Target, a DUF2489 domain-containing protein from Shewanella gelidii (possibly one domain of it): MTSYAAYLLFKLKKQNMAQKQEQQRQSKLQQQKRNAIYADIRYIAQAMIDDRCELSEGVMRIAKLFEQAAMAEHVQTEYPGIFAHFAVIEHHPIMNARKQLDKQARMKLDLKRMKSESKLEQSILEDAKKLIDFNNKIH

Starting design, a 63-residue minibinder: GYSSKDGRKIWLELEPIREKLRGFSREEKAKILAKLFRRYMPPKEAEEYAEAFIEMMEEEEEQ

Modelled complex:
């Protein structure tokens, strides 16, 4: 093998190593982002159990975090209470948009939320209890 | 406003009343429901929630 050929092989190997290092860096960043989402889910689930977070707030936040992690369809059968209630409330306006509703419309949405909370409370809290161990239950 | 705990208590009292209300006029339903809601909120707000609940029941029957 000539010195020129050895040089070209070395240069190609260096480019391949740089590409692998960048792929590893991107994979680690994705894992770190996912781990932060899981930590948030565990925190909110614990807060719901401890009565420090309202049921609908916790359901909305946890379901949105699962959507951020691109897991929502995968986990819906595992957490049926959370996702059943999320289906009821996910399009309810909040904050300023809620204030723009006329009073009657806002009150009807509140009643629908209360109905769903009453029906699903036990199922939601059972799901929350499973979620405090999230790292150990979902791969 | 009221918490999720108050909302759950309200709904638990509403659910058994829904069946008993089917035979009453709209005006009678409004009075009964407003009395229930007044336990958790001021009278004007209670009347407004009573009206909203009646509209919900009417919409569910139309489906």
């Amino acid at each position: 093998m000539t010195s020129y050929a050895a040089y070209l092989l070395f240069k190609l190997k260096k480019q391949n190593m740089a590409q692998k290092q960048e792929q590893q860096r991107q994979s680690k960043l994705q894992q770190q982002k996912r781990n932060a989402i899981y930590a948030d889910i565990r925190y909110i689930a614990q807060a719901m159990i401890d009565d420090r977070c309202e049921l609908s707030e916790g359901v909305m936040r946890i379901a949105k975090l699962f959507e951020q992690a691109a897991m929502a369809e995968h986990v819906q059968t595992e957490y049926p209470g959370i996702f059943a209630h999320f289906a009821v409330i996910e399009h309810h306006p909040i904050m300023n948009a809620r204030k723009q509703l006329d009073k009657q419309a806002r009150m009807k949405l509140d009643l629908k939320r209360m109905k769903s909370e009453s029906k699903l409370e036990q199922s939601i809290l059972e799901d929350a209890k499973k979620l405090i161990d999230f790292n150990n239950k979902i791969h | 406003g009221y918490s999720s705990k108050d909302g759950r208590k309200i709904w638990l009292e509403l659910e058994p009343i829904r069946e008993k209300l089917r035979g009453f006029s709209r005006e009678e339903k409004a009075k009964i429901l407003a009395k229930l809601f007044r336990r958790y909120m001021p009278p004007k707000e209670a009347e407004e929630y009573a009206e909203a609940f009646i509209e919900m029941m009417e919409e569910e029957e139309e489906q």

The site on the target combines a helical stretch from K103 to E121 with a patch around D51, E54 and L55. Charged residues surround its hydrophobic M107, L111 and M114. The binder has three helices and meets the site mainly with the first and third. All structures and outcomes here come from computation, not measurement. Each variant is built on, and compared with, the best design so far, called the working design.

## Variant 1: position 48

E to G at position 48, in helix 3, is predicted to be beneficial. E48 packs against target K103 and M107 and forms a salt bridge with K103, whereas glycine only grazes Q104 and M107. Binder W11 also loses contact with target M114. These losses do not explain the gain, but G48 joins the working design.

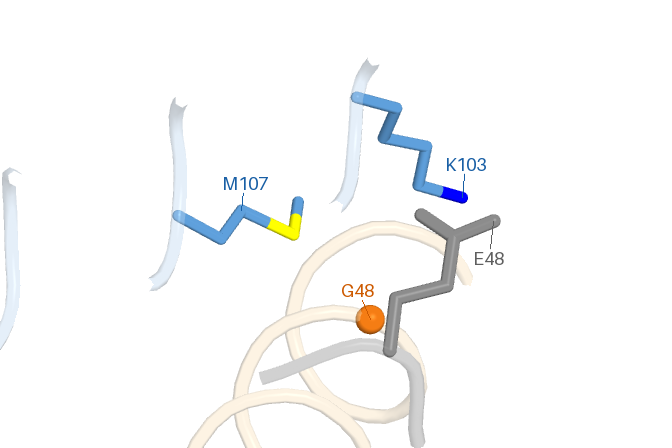
E to G at position 48 near target K103 and M107, with the old side chain gray, the new one orange and target residues blue. The close-ups each come from a single predicted structure, whose polar contacts are dashed; a bond that most other predictions lack is treated as absent in the text.

## Variant 2: position 49

Y to W at position 49, in helix 3, underperforms badly in silico. Both rings pack on target M107, D110 and L111, and tryptophan also reaches M114, but tyrosine's hydrogen bond to D110 disappears. Binder F37 loses target L111, while binder E59 gains a salt bridge to target K112. The missing hydroxyl and extra bulk may both be costly, and Y49 stays.

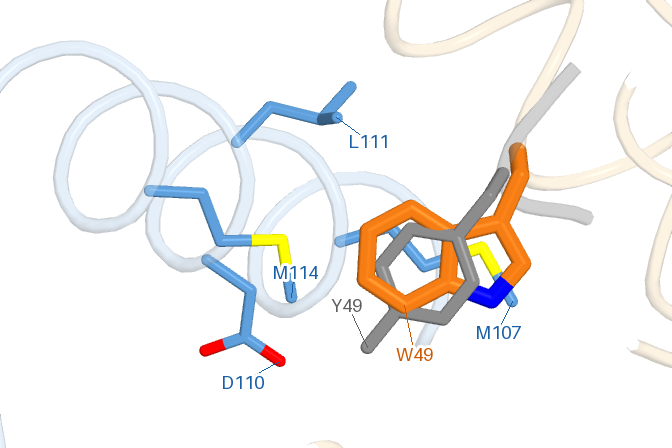
Y to W at position 49, with target M107, D110, L111 and M114.

## Variant 3: positions 12 and 60

L to F at position 12 and E to G at position 60 are together predicted to be neutral. Either residue at 12, in helix 1, only brushes target S118. In helix 3, glycine gives up E60's marginal contact with target K115. Little changes at the interface, and neither mutation is kept.

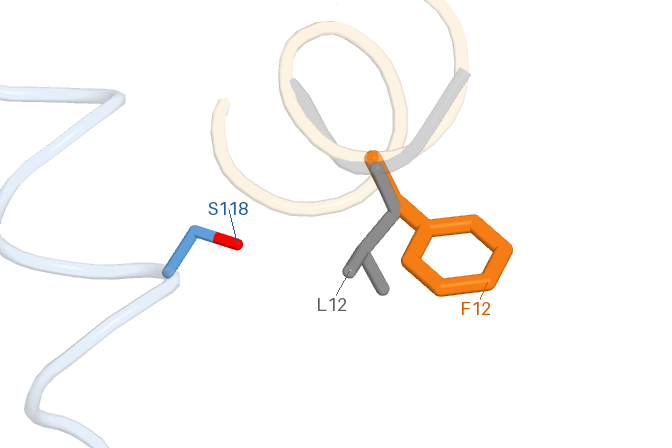
L to F at position 12, with target S118.

## Variant 4: positions 6 and 11

With D to T at position 6 and W to Y at position 11, both in helix 1, the design comes out ahead in the prediction. Position 6 has no lasting target contact either way. W11 packs on target L111, K115 and S118, while Y11 packs on M114, K115 and S118 and hydrogen-bonds to the L111 backbone. Binder Y2 gains a backbone hydrogen bond to target R113, and binder R8 loses target S118. Both mutations are carried forward, though this variant cannot divide the credit.

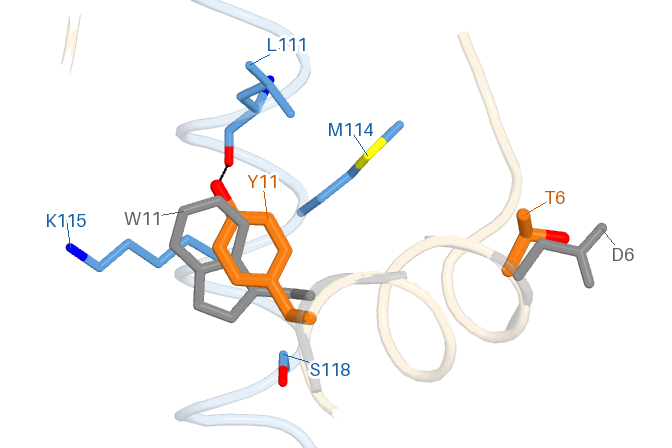
W to Y at position 11 and D to T at position 6, with target L111, M114, K115 and S118.

## Variant 5: positions 8 and 56

R to M at position 8 and M to L at position 56 have no clear predicted effect. In helix 1, M8 trades a salt bridge with target E121 for packing on L55, E117, S118 and E121. In helix 3, L56 keeps methionine's contacts with target K108, L111 and K112. Binder Y11 loses its hydrogen bond. Gains and losses may cancel, and the pair is dropped.

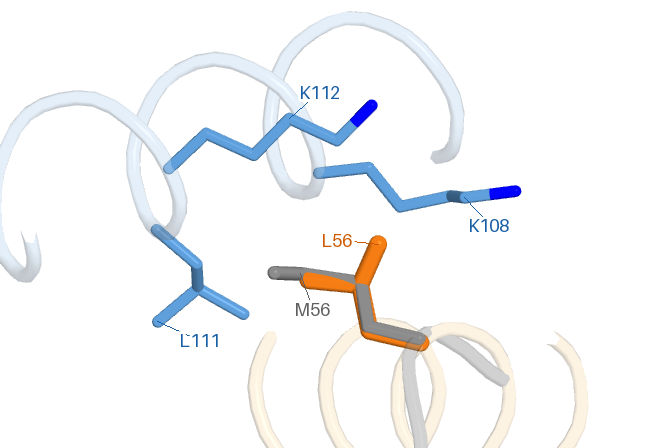
M to L at position 56, with target K108, L111 and K112.

## Variant 6: position 37

F to L at position 37, in helix 2, leaves the design level in silico. The smaller leucine no longer reaches target L111, and hydrogen bonds from binder Y11 and E55 to the target also vanish. These contacts appear dispensable, but without a gain F37 remains.

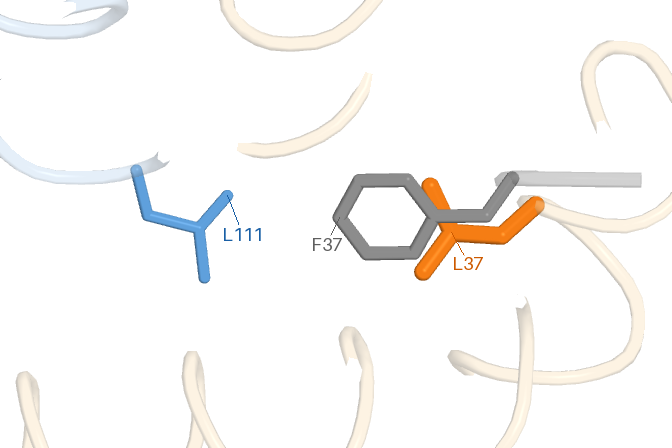
F to L at position 37, with target L111.

## Variant 7: position 7

G to D at position 7, in helix 1, is predicted to be deleterious. Glycine scarcely meets target M114. Aspartate packs on it and forms a salt bridge with R113, but sits near the like-charged E117. Binder Y2 loses target R113 and M114, and binder S4 loses its packing on target L55. Repulsion and crowding may outweigh the new bridge, so G7 stays.

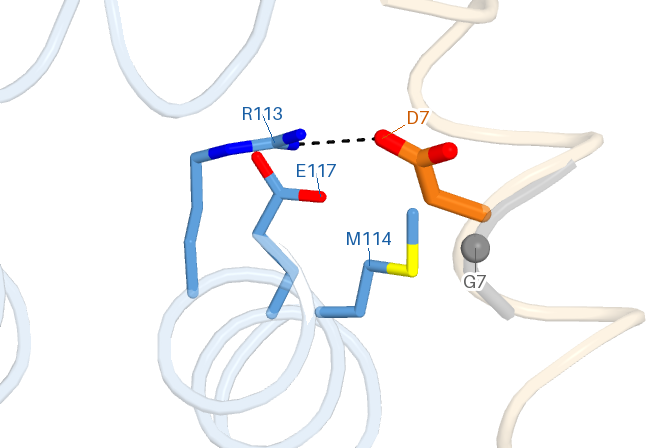
G to D at position 7, with target R113, M114 and E117.

## Variant 8: position 11

Y to W at position 11, a reversion, is predicted to be neutral. Tryptophan keeps target K115 and S118 but loses M114 and the hydrogen bond to the L111 backbone. That bond therefore seems unlikely to explain the gain in variant 4, and T6 may have contributed. Y11 is retained.

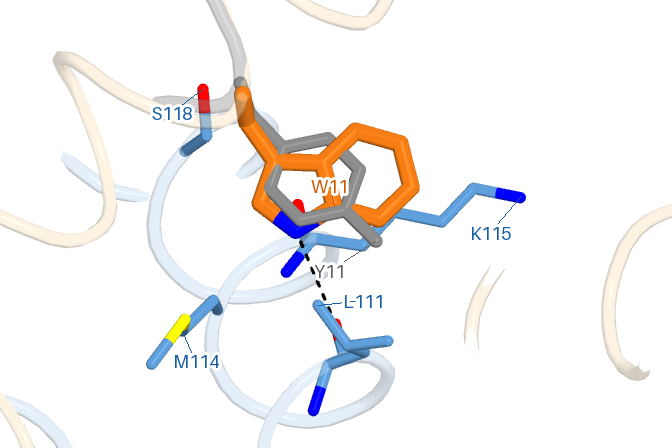
Y to W at position 11, with target L111, M114, K115 and S118.

## Variant 9: positions 3 and 49

S to Y at position 3 and Y to V at position 49 put the design far behind in the prediction. S3, in the opening loop, only skims target E54, while Y49 packs on M107, D110 and L111 and hydrogen-bonds to D110. The variant cannot be placed reliably on the target, so its contacts are unknown. Losing Y49's ring and hydroxyl is a plausible cause, but Y3 could share the blame. Both are discarded.

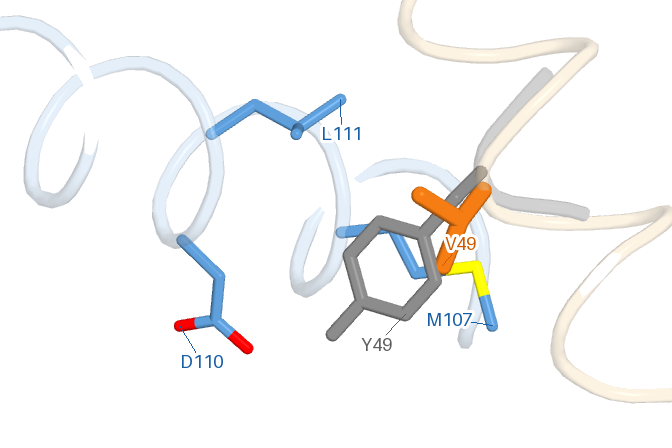
Y to V at position 49, with target M107, D110 and L111.

## Variant 10: positions 11 and 43

Y to M at position 11 and P to R at position 43 make no clear difference by the score. Methionine preserves the packing on target M114, K115 and S118 without the hydrogen bond, suggesting that position 11 needs no ring. Position 43, in helix 3, holds no target contact with either residue. Neither mutation is adopted.

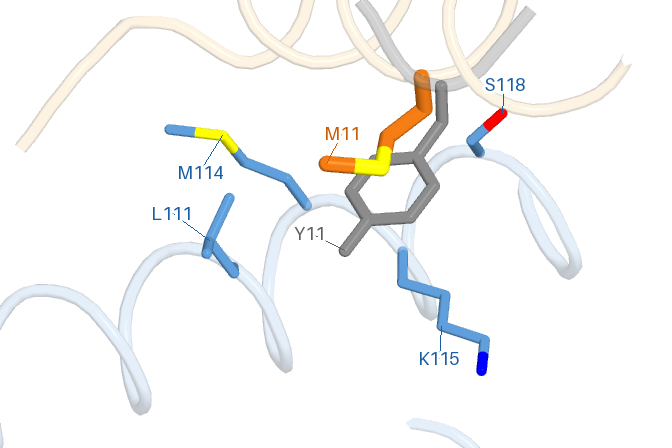
Y to M at position 11, with target L111, M114, K115 and S118.

## Variant 11: position 10

For I to Y at position 10, in helix 1, the predicted effect is strongly negative. Isoleucine lightly touches target M114, while tyrosine packs against it. Binder R8 gains target S118 and binder Y11 loses its hydrogen bond, a loss tolerated in other variants. The contacts do not explain so large a drop, though the ring may be too bulky. I10 stays.

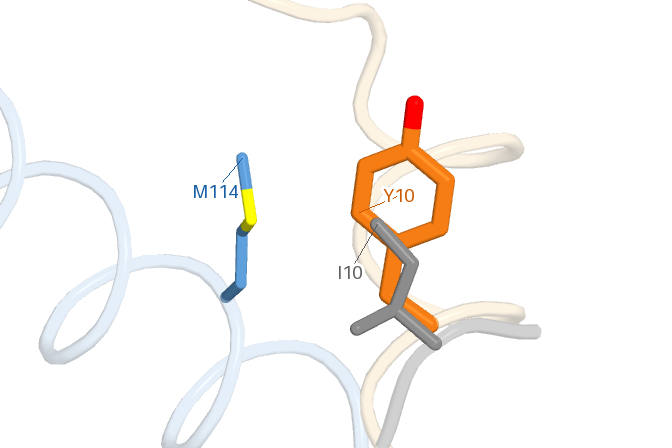
I to Y at position 10, with target M114.

## Variant 12: position 2

Y to P at position 2, in the opening loop, outperforms the working design in silico. Proline keeps both the backbone hydrogen bond to target R113 and the packing on M114, while binder E60 loses a salt bridge to target K115. No added contact explains the gain, but proline may stiffen the loop in a suitable shape. P2 is carried forward.

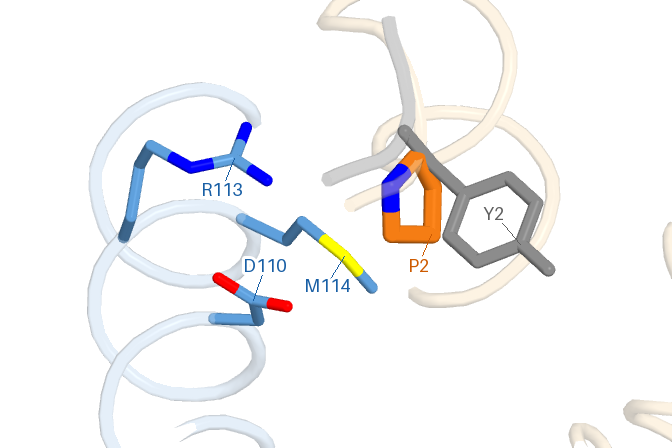
Y to P at position 2, with target D110, R113 and M114.

## Variant 13: position 59

E to K at position 59, in helix 3, is predicted to be neutral. Reversing the charge removes a salt bridge with target K108 and leaves no stable contact. Binder E55 also pairs with that lysine, which may make E59's bridge redundant. The mutation is not kept.

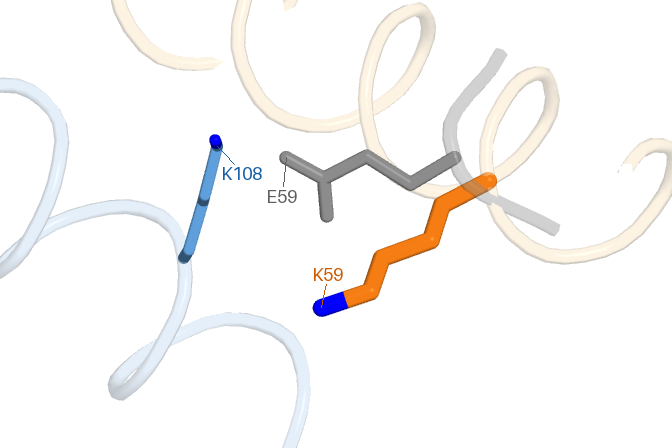
E to K at position 59, with target K108.

## Variant 14: positions 45 and 56

E to M at position 45 and M to I at position 56, both in helix 3, come out even in the prediction. Position 45 still only grazes target M107. Isoleucine, like leucine earlier, maintains the packing on target K108, L111 and K112, so position 56 seems to accept several aliphatic shapes. The working design is unchanged.

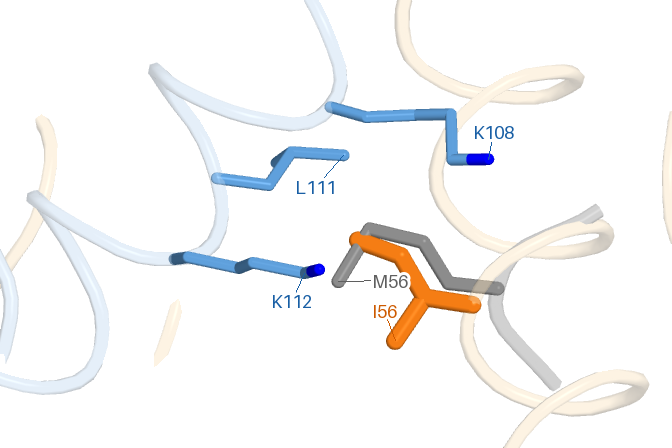
M to I at position 56, with target K108, L111 and K112.

## Variant 15: position 8

R to Q at position 8 is neither superior nor inferior by the score. Glutamine replaces the packing and salt bridge at target E121 with a hydrogen bond, and binder S4 loses its hydrogen bond to target E117. Positive charge seems optional here, although R8 remains.

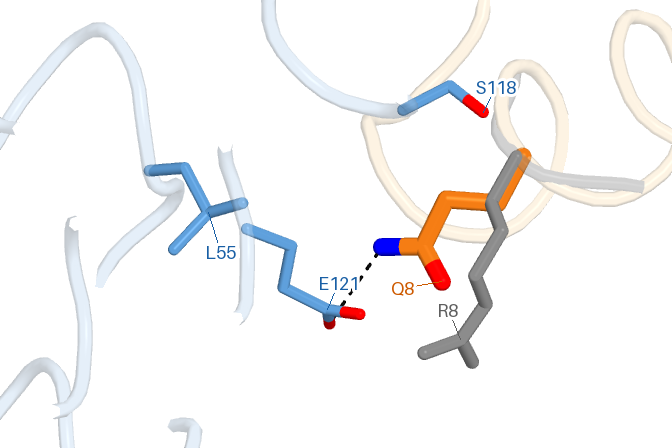
R to Q at position 8, with target L55, S118 and E121.

## Variant 16: position 5

The predicted effect of K to Q at position 5, in helix 1, is negligible. A salt bridge with target D51 gives way to a faint contact. Water may compete for this charge pair, limiting its value. K5 stays.

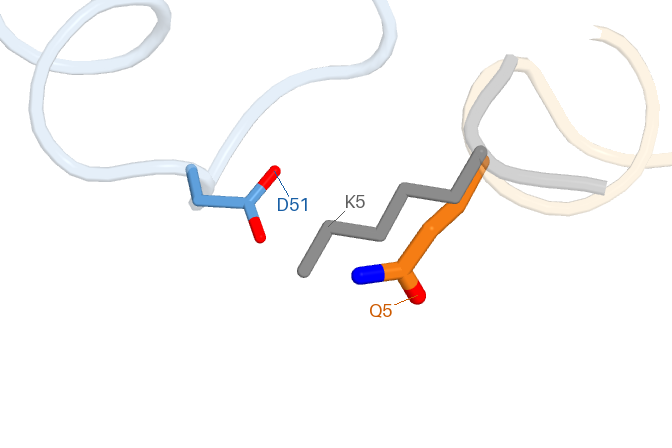
K to Q at position 5, with target D51.

## Variant 17: position 4

S to R at position 4, in helix 1, comes out behind in the prediction. Serine hydrogen-bonds to target E54, E117 and the L55 backbone. Arginine loses these bonds, keeping its own backbone bond to E54 and its packing on L55, and adds salt bridges with D51 and E121. A compact hydrogen-bond network apparently suits this spot better than long, flexible charge pairs, and S4 is retained.

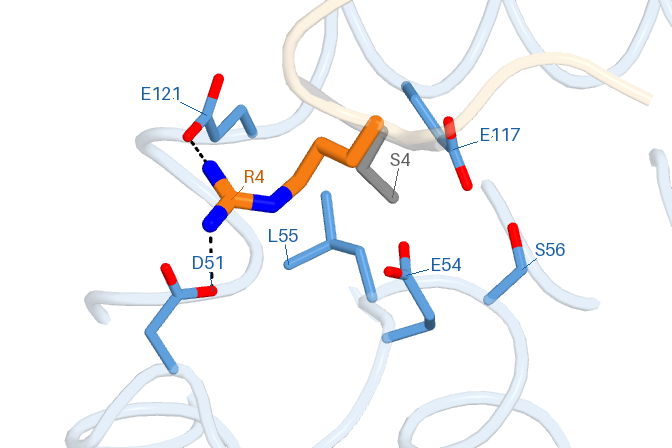
S to R at position 4, with target D51, E54, L55, S56, E117 and E121.

## The resulting design

The best design is variant 12, which carries P2, T6, Y11 and G48. It far outperforms the start in silico, and its interface is modelled with confidence.

Final sequence: GPSSKTGRKIYLELEPIREKLRGFSREEKAKILAKLFRRYMPPKEAEGYAEAFIEMMEEEEEQ

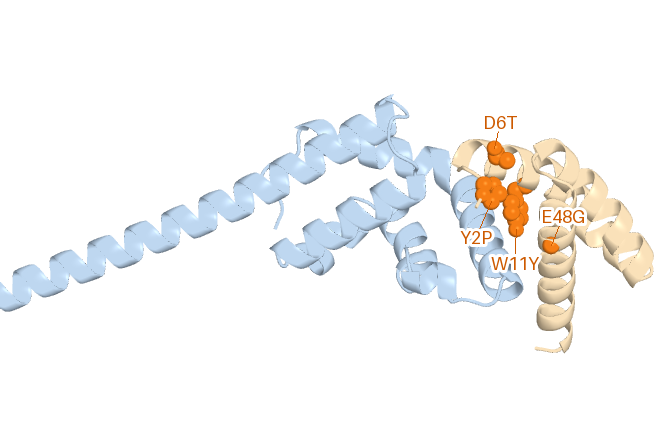
The final complex, with the target pale blue, the binder pale orange and side chains that differ from the start as orange spheres.

## What this target wants

The predictions favor a hydrophobic face over target M107, L111 and M114. On binder helix 3, Y49 supplies a ring and a hydrogen bond to target D110, supported by the untested A52 and F53 and by M, L or I at position 56. On helix 1, position 11 accepts Y, W or M against target K115 and S118.

The binder's first residues are favored compact: proline at 2 beside target R113 and M114, serine at 4 bonding to target E54, L55 and E117, and glycine at 7. Glycine is also preferred to glutamate at 48, and T6 may help, both for reasons the contacts leave open.

The predictions argue against tryptophan at binder position 49, tyrosine at 10, aspartate at 7, arginine at 4, and the pairing of Y3 with V49. Salt bridges from binder positions 5, 8 and 59 each appear dispensable, and new ones are not predicted to make up for disturbing a close fit.